The target was a helix-turn-helix conjugative transposon-like domain-containing protein from Paenibacillaceae.

Target sequence: MENKDDAEMITDRQLLELMQAVRQKDPEAMLQLIQLYKEDIVNISKFIHMPKEDAVSEIILEFLEYIQRSD

Starting antibody Fv, numbered sequentially along each chain: VH: EVQLVESGGVLVKPGGSLKLSCAASGFTLRSYPISWVRQTPEKRLEWVATIIQMIDRMYYTDDVKGRFTVSRDNARNNLFLQMSHLRSEDTGIYYCSRVRPDIGTDFWGRGTTLTVSS VL: DIQMTQSPTSLSVSVGETVTITCRISENIDNELAWYQQKEGKSPQLLVYAASNLADGVPSRFSGSGSGTQYSLKINSLQSEDFGNYYCQHYYNLPLTFGGGTKVEIK

Backbone model:
């Protein structure tokens, strides 16, 4: 059981299915994955040497690219 | 329970190579930024490297760039620090540590001791 | 790089005394400062995060304070198990630099 709105918790199976949809470039799945990791994305952005908005955008792009490249 | 166990530290001659291991249990290494921190014989703590697996990035202190490489085996929940061209100033206790960006370092491993000496 | 200046370098004190350790930072780190305790032969352990929050299981005789570029760790009524080394660390950005440490030892 998980909450699908802005919930941080989903099952491992649901996460794998979401990642597969992201690998297939489903825009809705990409947004859902970003929302799921939103807090983590913001938290690690401070380790990137650039303005916060640019860092967040860069992390989102790299995160999606990493997911799409890995299995 | 959360554990981090480093291993592989030994005596190595200058110019030598060595690979340290960090094994995690009780949590998934991939889910957190992980740092290597070393403690000098003078008891100073020095940041060595951080891996942020979420974006597949590795960051290194200037002193070790080109000599040290962090790698991972996510299937076994392991990280590694591959070291080459070792110098006497690399001597110390090497910790792997779990980083929470909102808390800092909330868990430290037990440490493994590297001695670089003739 | 953010520079961390920790003082004093060492303290010689008796059980029951109050100890204050100070960490001065080269720039504002928005309270993203942690304190660690390291007992002889052991790994560091988190005491305080976000300048003033006690980590789980840390006795209330420990407290952190400060903001901006200056922070302090206070040990009220020091106990025999509190002797050891103490370090501040910022986690505002990379590199995650540490203070030079404070050795708290028995007088």
């Amino acid at each position: 059981m998980e909450n699908k709105d802005d919930a941080e918790m989903i099952t491992d199976r649901q996460l794998l299915e979401l990642m597969q949809a992201v690998r297939q470039k489903d825009p809705e799945a990409m947004l859902q994955l970003i929302q799921l990791y939103k807090e983590d994305i913001v938290n690690i952005s401070k380790f990137i040497h650039m303005p916060k908005e640019d860092a967040v955008s860069e992390i989102i792009l790299e995160f999606l690219e990493y997911i799409q490249r890995s299995d | 329970e959360v554990q981090l166990v480093e291993s592989g530290g030994v005596l190595v001659k200058p110019g030598g190579s060595l690979k340290l291991s960090c094994a995690a249990s009780g949590f998934t290494l991939r889910s957190y930024p992980i740092s290597w921190v070393r403690q000098t014989p003078e008891k100073r703590l020095e940041w060595v490297a951080t891996i942020i697996q979420m974006i597949d990035r590795m960051y290194y202190t200037d002193d070790v760039k080109g000599r040290f490489t962090v790698s991972r085996d996510n299937a076994r929940n392991n990280l590694f620090l591959q070291m080459s061209h070792l110098r006497s100033e690399d001597t110390g206790i090497y910790y792997c540590s779990r980083v929470r960006p909102d808390i800092g370092t909330d868990f430290w491993g037990r440490g493994t001791t590297l001695t670089v000496s003739s | 790089d953010i520079q961390m200046t920790q003082s004093p370098t060492s303290l010689s004190v008796s059980v029951g005394e109050t100890v204050t350790i100070t960490c001065r930072i080269s720039e504002n780190i928005d309270n993203e400062l942690a304190w660690y305790q390291q007992k002889e032969g052991k790994s560091p352990q988190l005491l305080v995060y976000a300048a003033s929050n006690l980590a789980d299981g840390v006795p209330s005789r420990f407290s952190g304070s400060g903001s901006g570029t200056q922070y302090s760790l206070k040990i009220n009524s020091l106990q025999s198990e509190d002797f050891g080394n103490y370090y501040c660390q910022h986690y505002y950005n990379l590199p995650l630099t540490f203070g030079g440490g404070t050795k708290v030892e028995i007088k």

All structures and binding outcomes here were predicted from modeled interfaces, not measured.

## Mutant 1: heavy-chain 54 and 56

Heavy-chain Met54 to Asp, combined with Asp56 to Met, was predicted to impair binding severely. In CDR-H2, Met54 had packed against the target's Tyr37, Asp40, Ile41, Ile44 and Phe63, and Asp56 against its Tyr66. The mutant could not be placed reliably. A charge in that largely hydrophobic patch was plausibly costly, though neither mutation was tested alone.

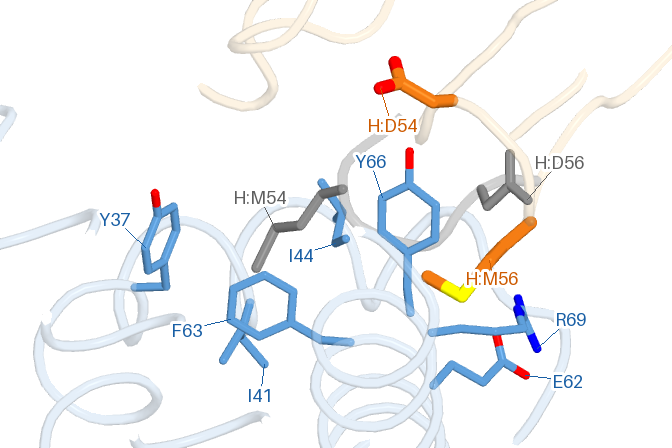
Heavy-chain Met54 to Asp and Asp56 to Met, overlaid on the earlier pose near target Tyr37, Ile44, Phe63 and Tyr66, with old side chains gray, new ones orange and target residues blue. The close-ups each come from a single predicted structure, whose polar contacts are dashed; the text counts only contacts that most of the models share.

## Mutant 2: heavy-chain 101

With heavy-chain Pro101 to Asp, predicted affinity was lower. This CDR-H3 proline had rested on the target's Asn43 and Phe47 and hydrogen-bonded through its backbone to Lys46. No dependable pose emerged, but the proline ring may have held the loop in a shape that Asp could not.

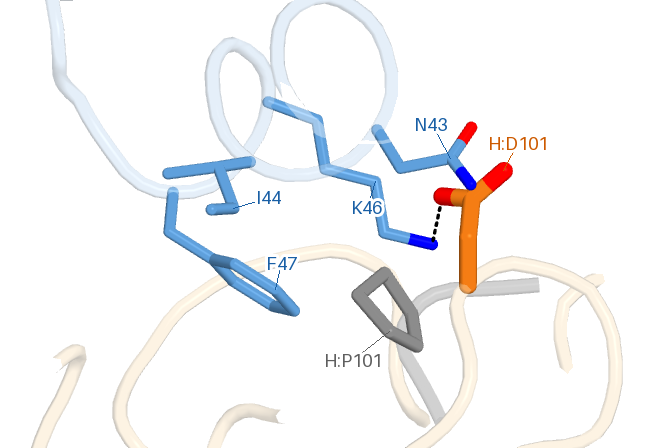
Heavy-chain Pro101 to Asp, with target Asn43, Lys46 and Phe47.

## Mutant 3: heavy-chain 33, light-chain 94

Heavy-chain Pro33 to Ala and light-chain Leu94 to Gly were together predicted to be deleterious. Pro33 had grazed target Ile44, whereas Ala33 packed on target Phe47. Gly94 exchanged leucine's Phe47 packing and backbone bond to target His49 for a backbone bond to target Lys46.

The pose shifted, bringing heavy-chain Arg30 and Ser31 to target Asp40 but separating heavy-chain Ile55 from Ile44 and light-chain Tyr91 from Lys46. The gains apparently did not cover the losses.

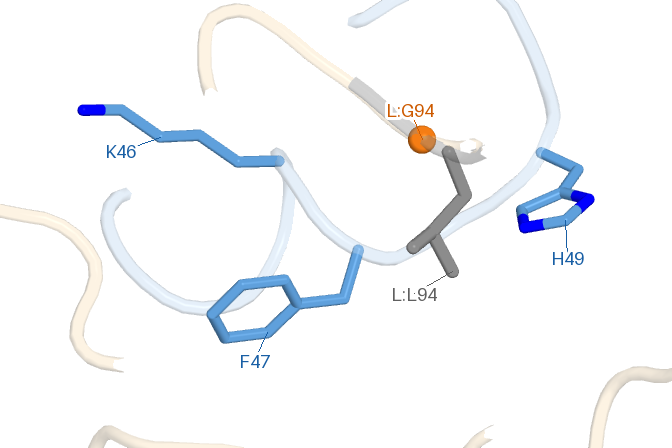
Light-chain Leu94 to Gly, with the old binder overlaid on the new pose near target Lys46, Phe47 and His49.

## Mutant 4: heavy-chain 33, 54 and 101

Heavy-chain Pro33 to Gly, Met54 to Phe and Pro101 to Gly gave much lower predicted affinity. The binding mode was left uncertain. Two glycines could have loosened the loops, and a rigid aromatic ring might not have fitted where methionine lay among target Tyr37, Ile41 and Phe63.

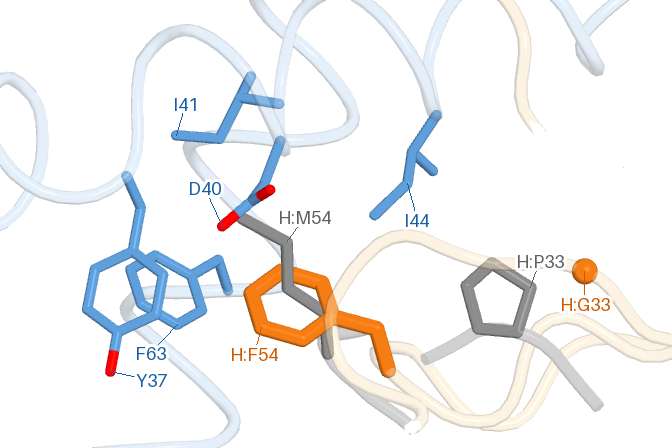
Heavy-chain Met54 to Phe and Pro33 to Gly, with target Tyr37, Ile41, Ile44 and Phe63.

## Mutant 5: heavy-chain 31

Heavy-chain Ser31 to Asn was predicted to improve binding. The CDR-H1 serine had no stable target contact, while Asn31 hydrogen-bonded to target Asp5, probably helped by its longer reach. This mutant became the best design so far.

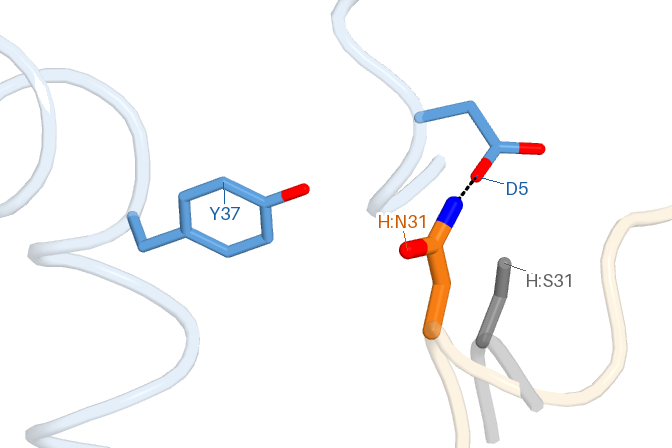
Heavy-chain Ser31 to Asn, with target Asp5 and Tyr37.

## Mutant 6: heavy-chain 100 and 101, light-chain 96

Combining heavy-chain Arg100 to Lys and Pro101 to Ile with light-chain Leu96 to Phe lowered predicted affinity sharply. Arg100 had hydrogen-bonded to the backbone of target Glu2, and both Pro101 and Leu96 had packed on target Phe47. Without a trustworthy pose the cause stayed open, although the proline was again a suspect.

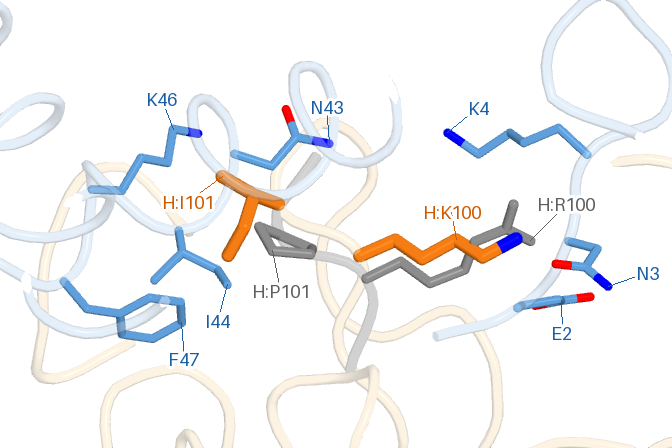
Heavy-chain Pro101 to Ile and Arg100 to Lys, with target Glu2, Asn43, Lys46 and Phe47.

## Mutant 7: light-chain 32

Light-chain Glu32 to Tyr was predicted to be strongly deleterious. The CDR-L1 glutamate had packed against target Lys46 and formed a salt bridge with it, but tyrosine only brushed it. Heavy-chain Ile55 also lost target Ile44 and Phe63, and heavy-chain Asp56 lost target Tyr66. Removing the lysine's acidic partner seemed to unsettle distant contacts too.

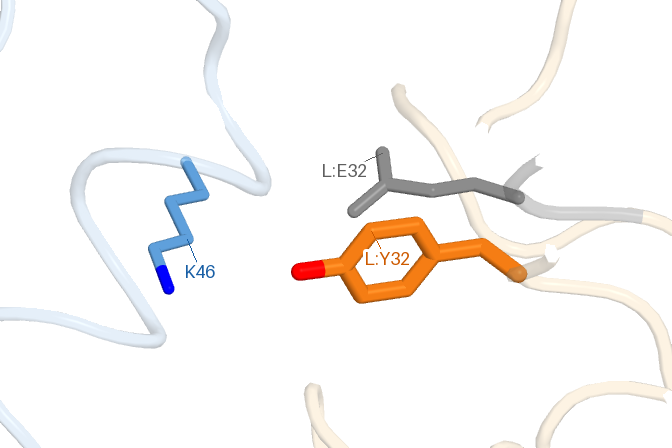
Light-chain Glu32 to Tyr, with target Lys46.

## Mutant 8: heavy-chain 101

Predicted affinity fell steeply with heavy-chain Pro101 to Ser. Proline had contacted target Asn43, Ile44, Lys46 and Phe47, and the mutant found no convincing pose. Small, polar serine presumably supplied neither the ring's packing surface nor its backbone restraint.

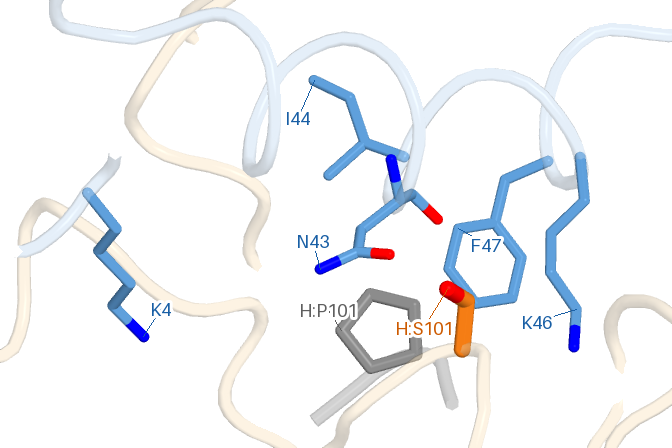
Heavy-chain Pro101 to Ser, with target Asn43, Ile44, Lys46 and Phe47.

## Mutant 9: heavy-chain 56, 99 and 101

Heavy-chain Asp56 to Gln, Val99 to Thr and Pro101 to Asn were jointly predicted to impair binding greatly. The mutations removed the charge that paired with target Arg69 and put polar groups at two positions that had packed on target Phe47. Any of these could have mattered, and the modeled complex was too uncertain to distinguish them.

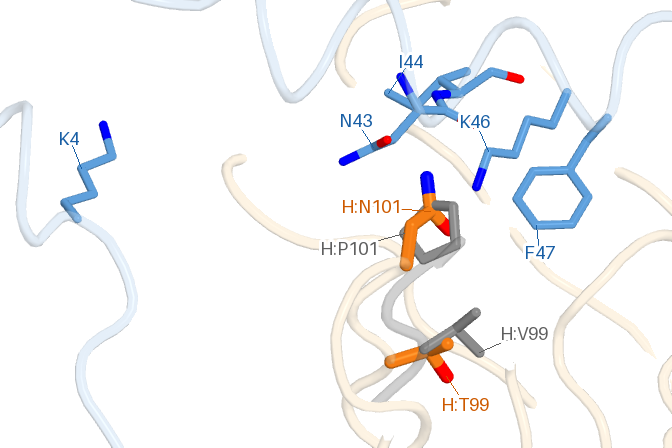
Heavy-chain Pro101 to Asn and Val99 to Thr, with target Asn43, Lys46 and Phe47.

## Mutant 10: heavy-chain 100, light-chain 92 and 96

With heavy-chain Arg100 to Asn, light-chain Tyr92 to Pro and light-chain Leu96 to Phe, predicted affinity was higher. Asn100 gave up the bond to target Glu2. In CDR-L3, Pro92 packed on target Lys46, which tyrosine had only skimmed, and Phe96 kept the contact with target Phe47.

The pose moved. Lys46 took heavy-chain Asp102 as its salt-bridge partner in place of light-chain Glu32, and heavy-chain Pro101 packed against it instead of hydrogen-bonding. Heavy-chain Pro33 gained Phe47, while heavy-chain Ile55 left target Ile44. A closer fit around Lys46 and Phe47 may have explained the gain. All three mutations were carried forward.

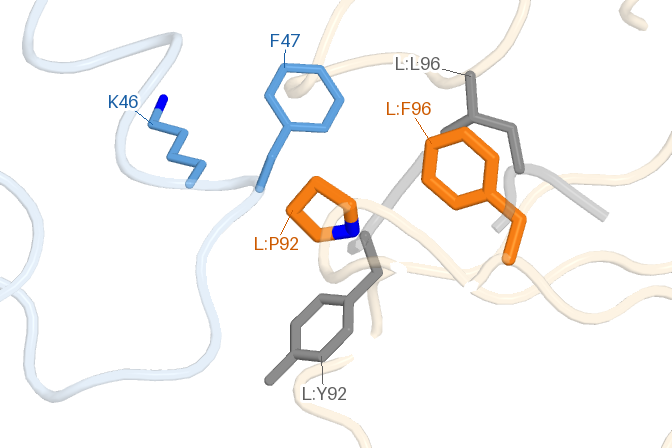
Light-chain Tyr92 to Pro and Leu96 to Phe, with target Lys46 and Phe47.

## Mutant 11: heavy-chain 101

Heavy-chain Pro101 to Leu was predicted to weaken binding markedly. Leucine still packed on target Asn43 and Phe47 but traded Lys46 for Ile44, and light-chain Asn93 lost its hydrogen bond to target His49. Hydrophobicity alone apparently could not replace proline's shape.

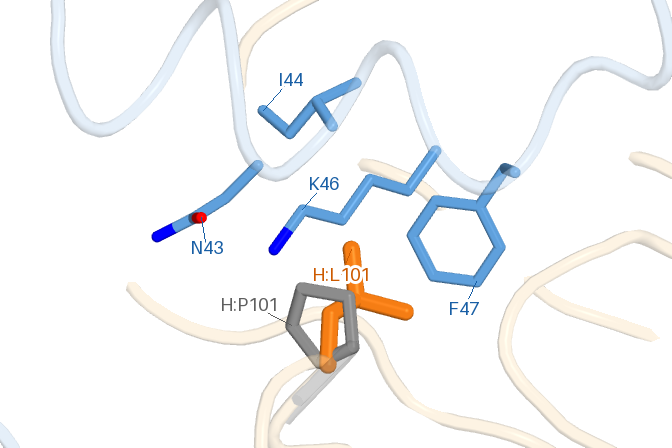
Heavy-chain Pro101 to Leu, with target Asn43, Ile44, Lys46 and Phe47.

## Mutant 12: light-chain 96

Reverting light-chain Phe96 to Leu was predicted to be neutral. Leucine made no lasting contact where phenylalanine had packed on target Phe47. That contact therefore seemed dispensable, and mutant 10 probably owed more to its other mutations. The best design so far kept Phe96.

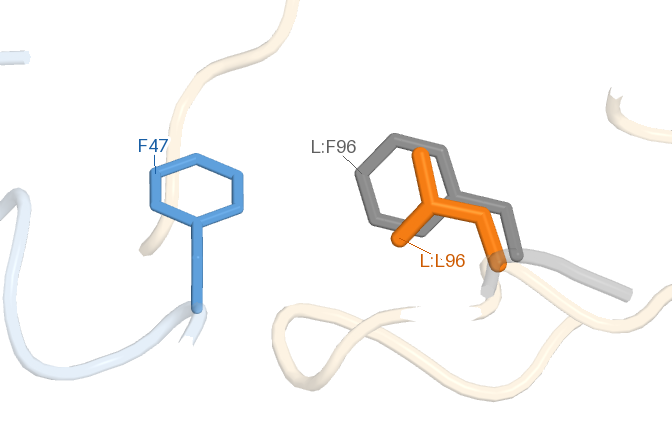
Light-chain Phe96 to Leu, with target Phe47.

## Mutant 13: heavy-chain 32 and 56

Heavy-chain Tyr32 to Phe plus Asp56 to Glu produced a large drop in predicted affinity. Neither residue at position 32 engaged the target consistently. Glu56 still packed on target Tyr66 but lacked aspartate's salt bridge to target Arg69. The longer side chain may have misplaced the charge, though the contacts hardly accounted for so large an effect.

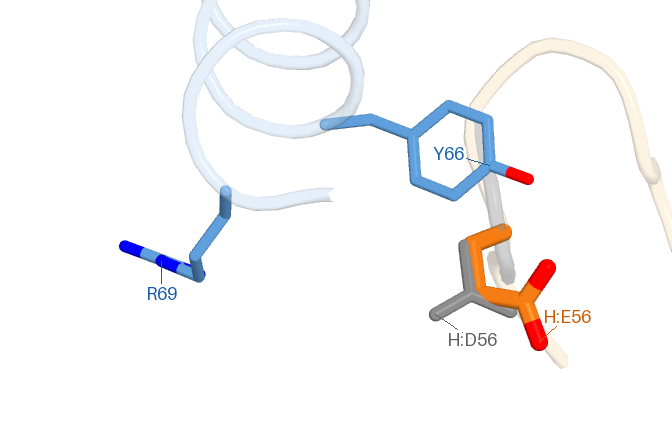
Heavy-chain Asp56 to Glu, with target Tyr66 and Arg69.

## Mutant 14: heavy-chain 27, light-chain 93

Heavy-chain Phe27 to Asn and light-chain Asn93 to Tyr were together predicted to be beneficial. Position 27 had no regular target contact before or after. Asn93 had hydrogen-bonded to the target's Lys46 backbone and to His49, which it also packed against. Tyr93 instead lay across Lys46, Ile48 and His49.

Heavy-chain Pro33 gained target Ile44, while heavy-chain Ile52 and light-chain Leu94 lost their packing on target Phe47, and heavy-chain Asp56 lost its bridge to target Arg69. The broad aromatic ring plausibly outweighed those losses, although an indirect effect of Asn27 remained possible. Both mutations entered the best design so far.

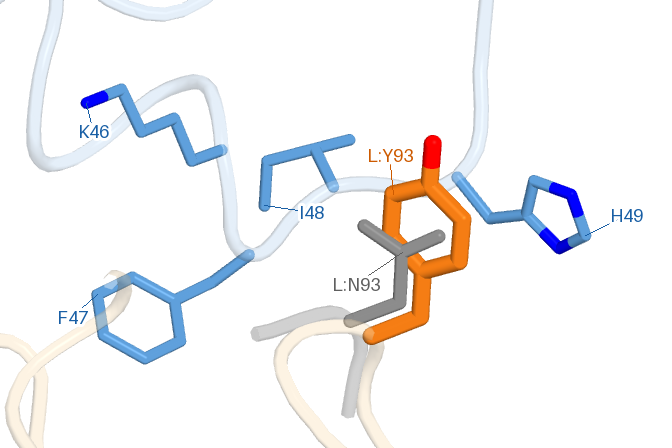
Light-chain Asn93 to Tyr, with target Lys46, Phe47, Ile48 and His49.

## Mutant 15: heavy-chain 101, light-chain 92 and 94

Predicted affinity was far lower with heavy-chain Pro101 to Ser, light-chain Pro92 to Lys and light-chain Leu94 to Met. Ser101 no longer packed on target Lys46, and Lys92 made only glancing contact with target Lys46 and Phe47. Met94 preserved the backbone bond to Phe47.

Heavy-chain Asp102 and light-chain Tyr93 also released Lys46, which suggested that losing both prolines and adding a like charge had disrupted its surroundings. Contacts from heavy-chain Met54 to target Ile44 and from Asp56 to target Arg69 returned but did not compensate.

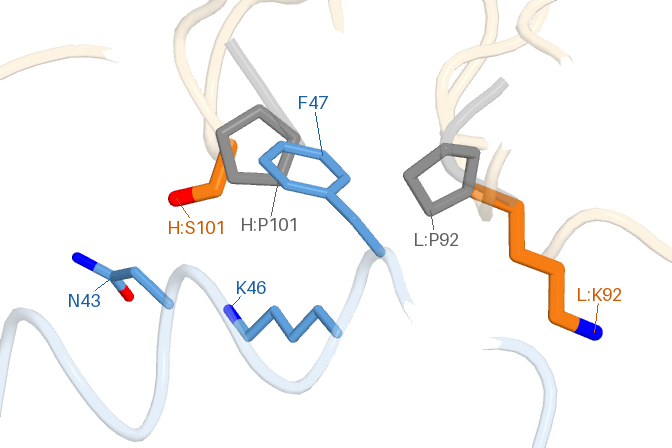
Heavy-chain Pro101 to Ser and light-chain Pro92 to Lys, with target Asn43, Lys46 and Phe47.

## Mutant 16: heavy-chain 55 and 101

Heavy-chain Ile55 to Val with Pro101 to Ser was predicted to impair binding. Valine retained isoleucine's contacts with target Ile59, Glu62 and Phe63. Ser101 lost target Asn43, and light-chain Tyr93 lost target Lys46, while heavy-chain Arg57 and Asn74 reached target Ile48 and Tyr66, respectively. Given mutant 8, serine was the likelier cause.

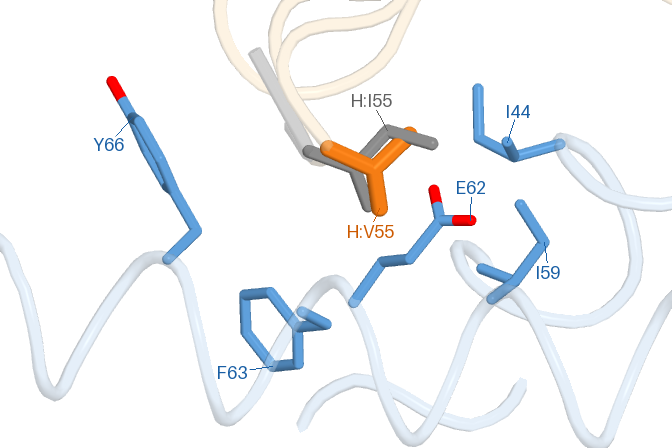
Heavy-chain Ile55 to Val, with target Ile59, Glu62 and Phe63.

## Mutant 17: heavy-chain 55, 56 and 99

The combination of heavy-chain Ile55 to Asp, Asp56 to Ile and Val99 to Arg was predicted to be highly deleterious. Ile55 had packed on target Ile59, Glu62 and Phe63, Asp56 on Tyr66, and Val99 on Phe47. No reliable complex was obtained. Charges at two hydrophobic contacts, including an acid beside Glu62, were plausible liabilities.

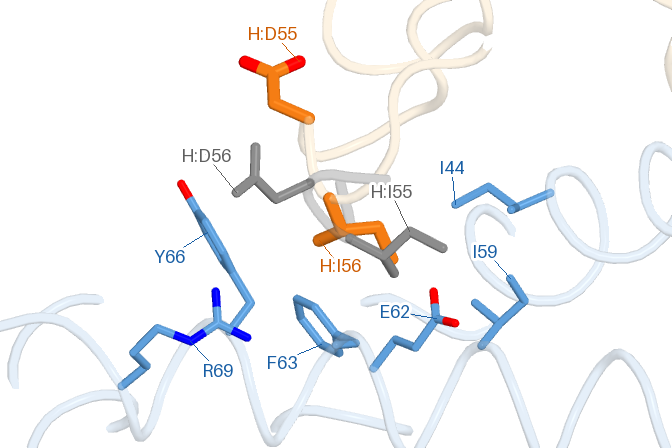
Heavy-chain Asp56 to Ile and Ile55 to Asp, with target Ile59, Glu62, Phe63 and Tyr66.

## Mutant 18: heavy-chain 52, light-chain 96

Heavy-chain Ile52 to Leu and light-chain Phe96 to Leu reduced predicted affinity. Leu52 added target Phe47 and Ile48 to isoleucine's Ile44 contact, while Leu96 lost Phe47. Heavy-chain Arg57 gained packing and Met54 moved from target Ile41 to Ile44, but heavy-chain Pro33 lost Ile44 and Arg72 lost its hydrogen bond to target Tyr66. Since Leu96 had been neutral in an earlier background, Leu52 may have displaced its neighbors.

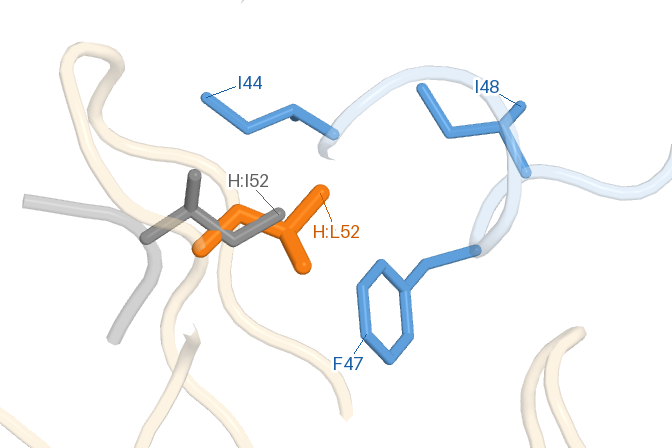
Heavy-chain Ile52 to Leu, with target Ile44, Phe47 and Ile48.

## What the predictions favor

Mutant 14 was the best design overall, with much higher predicted affinity than the start and a moderately confident modeled interface. It carried heavy-chain Phe27 to Asn, Ser31 to Asn and Arg100 to Asn, and light-chain Tyr92 to Pro, Asn93 to Tyr and Leu96 to Phe.

Final sequence: VH: EVQLVESGGVLVKPGGSLKLSCAASGNTLRNYPISWVRQTPEKRLEWVATIIQMIDRMYYTDDVKGRFTVSRDNARNNLFLQMSHLRSEDTGIYYCSRVNPDIGTDFWGRGTTLTVSS VL: DIQMTQSPTSLSVSVGETVTITCRISENIDNELAWYQQKEGKSPQLLVYAASNLADGVPSRFSGSGSGTQYSLKINSLQSEDFGNYYCQHYPYLPFTFGGGTKVEIK

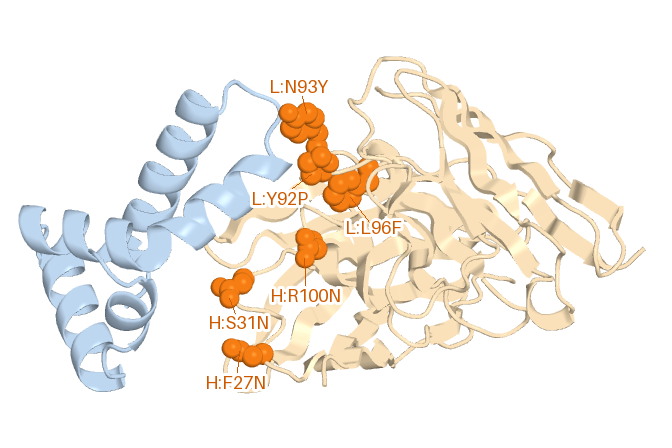
The final complex, with the target pale blue, the binder pale orange and side chains that differ from the start as orange spheres.

The predictions favored enclosing the target's Lys46 and Phe47. Heavy-chain Pro101 and light-chain Pro92 packed on both, heavy-chain Asp102 supplied an acidic partner for the lysine, and aromatic light-chain Tyr93 extended the cover to Ile48 and His49. Heavy-chain Pro33 and Val99 added compact nonpolar surface at Phe47, where light-chain position 96 tolerated Phe or Leu.

The target's hydrophobic patch of Tyr37, Ile41, Ile44, Ile59 and Phe63 was matched by aliphatic heavy-chain Ile52, Met54 and Ile55. Polar heavy-chain residues lined its rim: Arg30 and Asn31 at target Asp40, Arg57 at Glu58 and Glu62, and Asp56 and framework Arg72 at Tyr66.

The clearest things to avoid were replacing heavy-chain Pro101 and leaving target Lys46 without an acidic partner. On weaker evidence from combined mutations, the predictions also disfavored charges at heavy-chain 54, 55 and 99, lysine at light-chain 92, and substitutions of heavy-chain Ile52 or Asp56.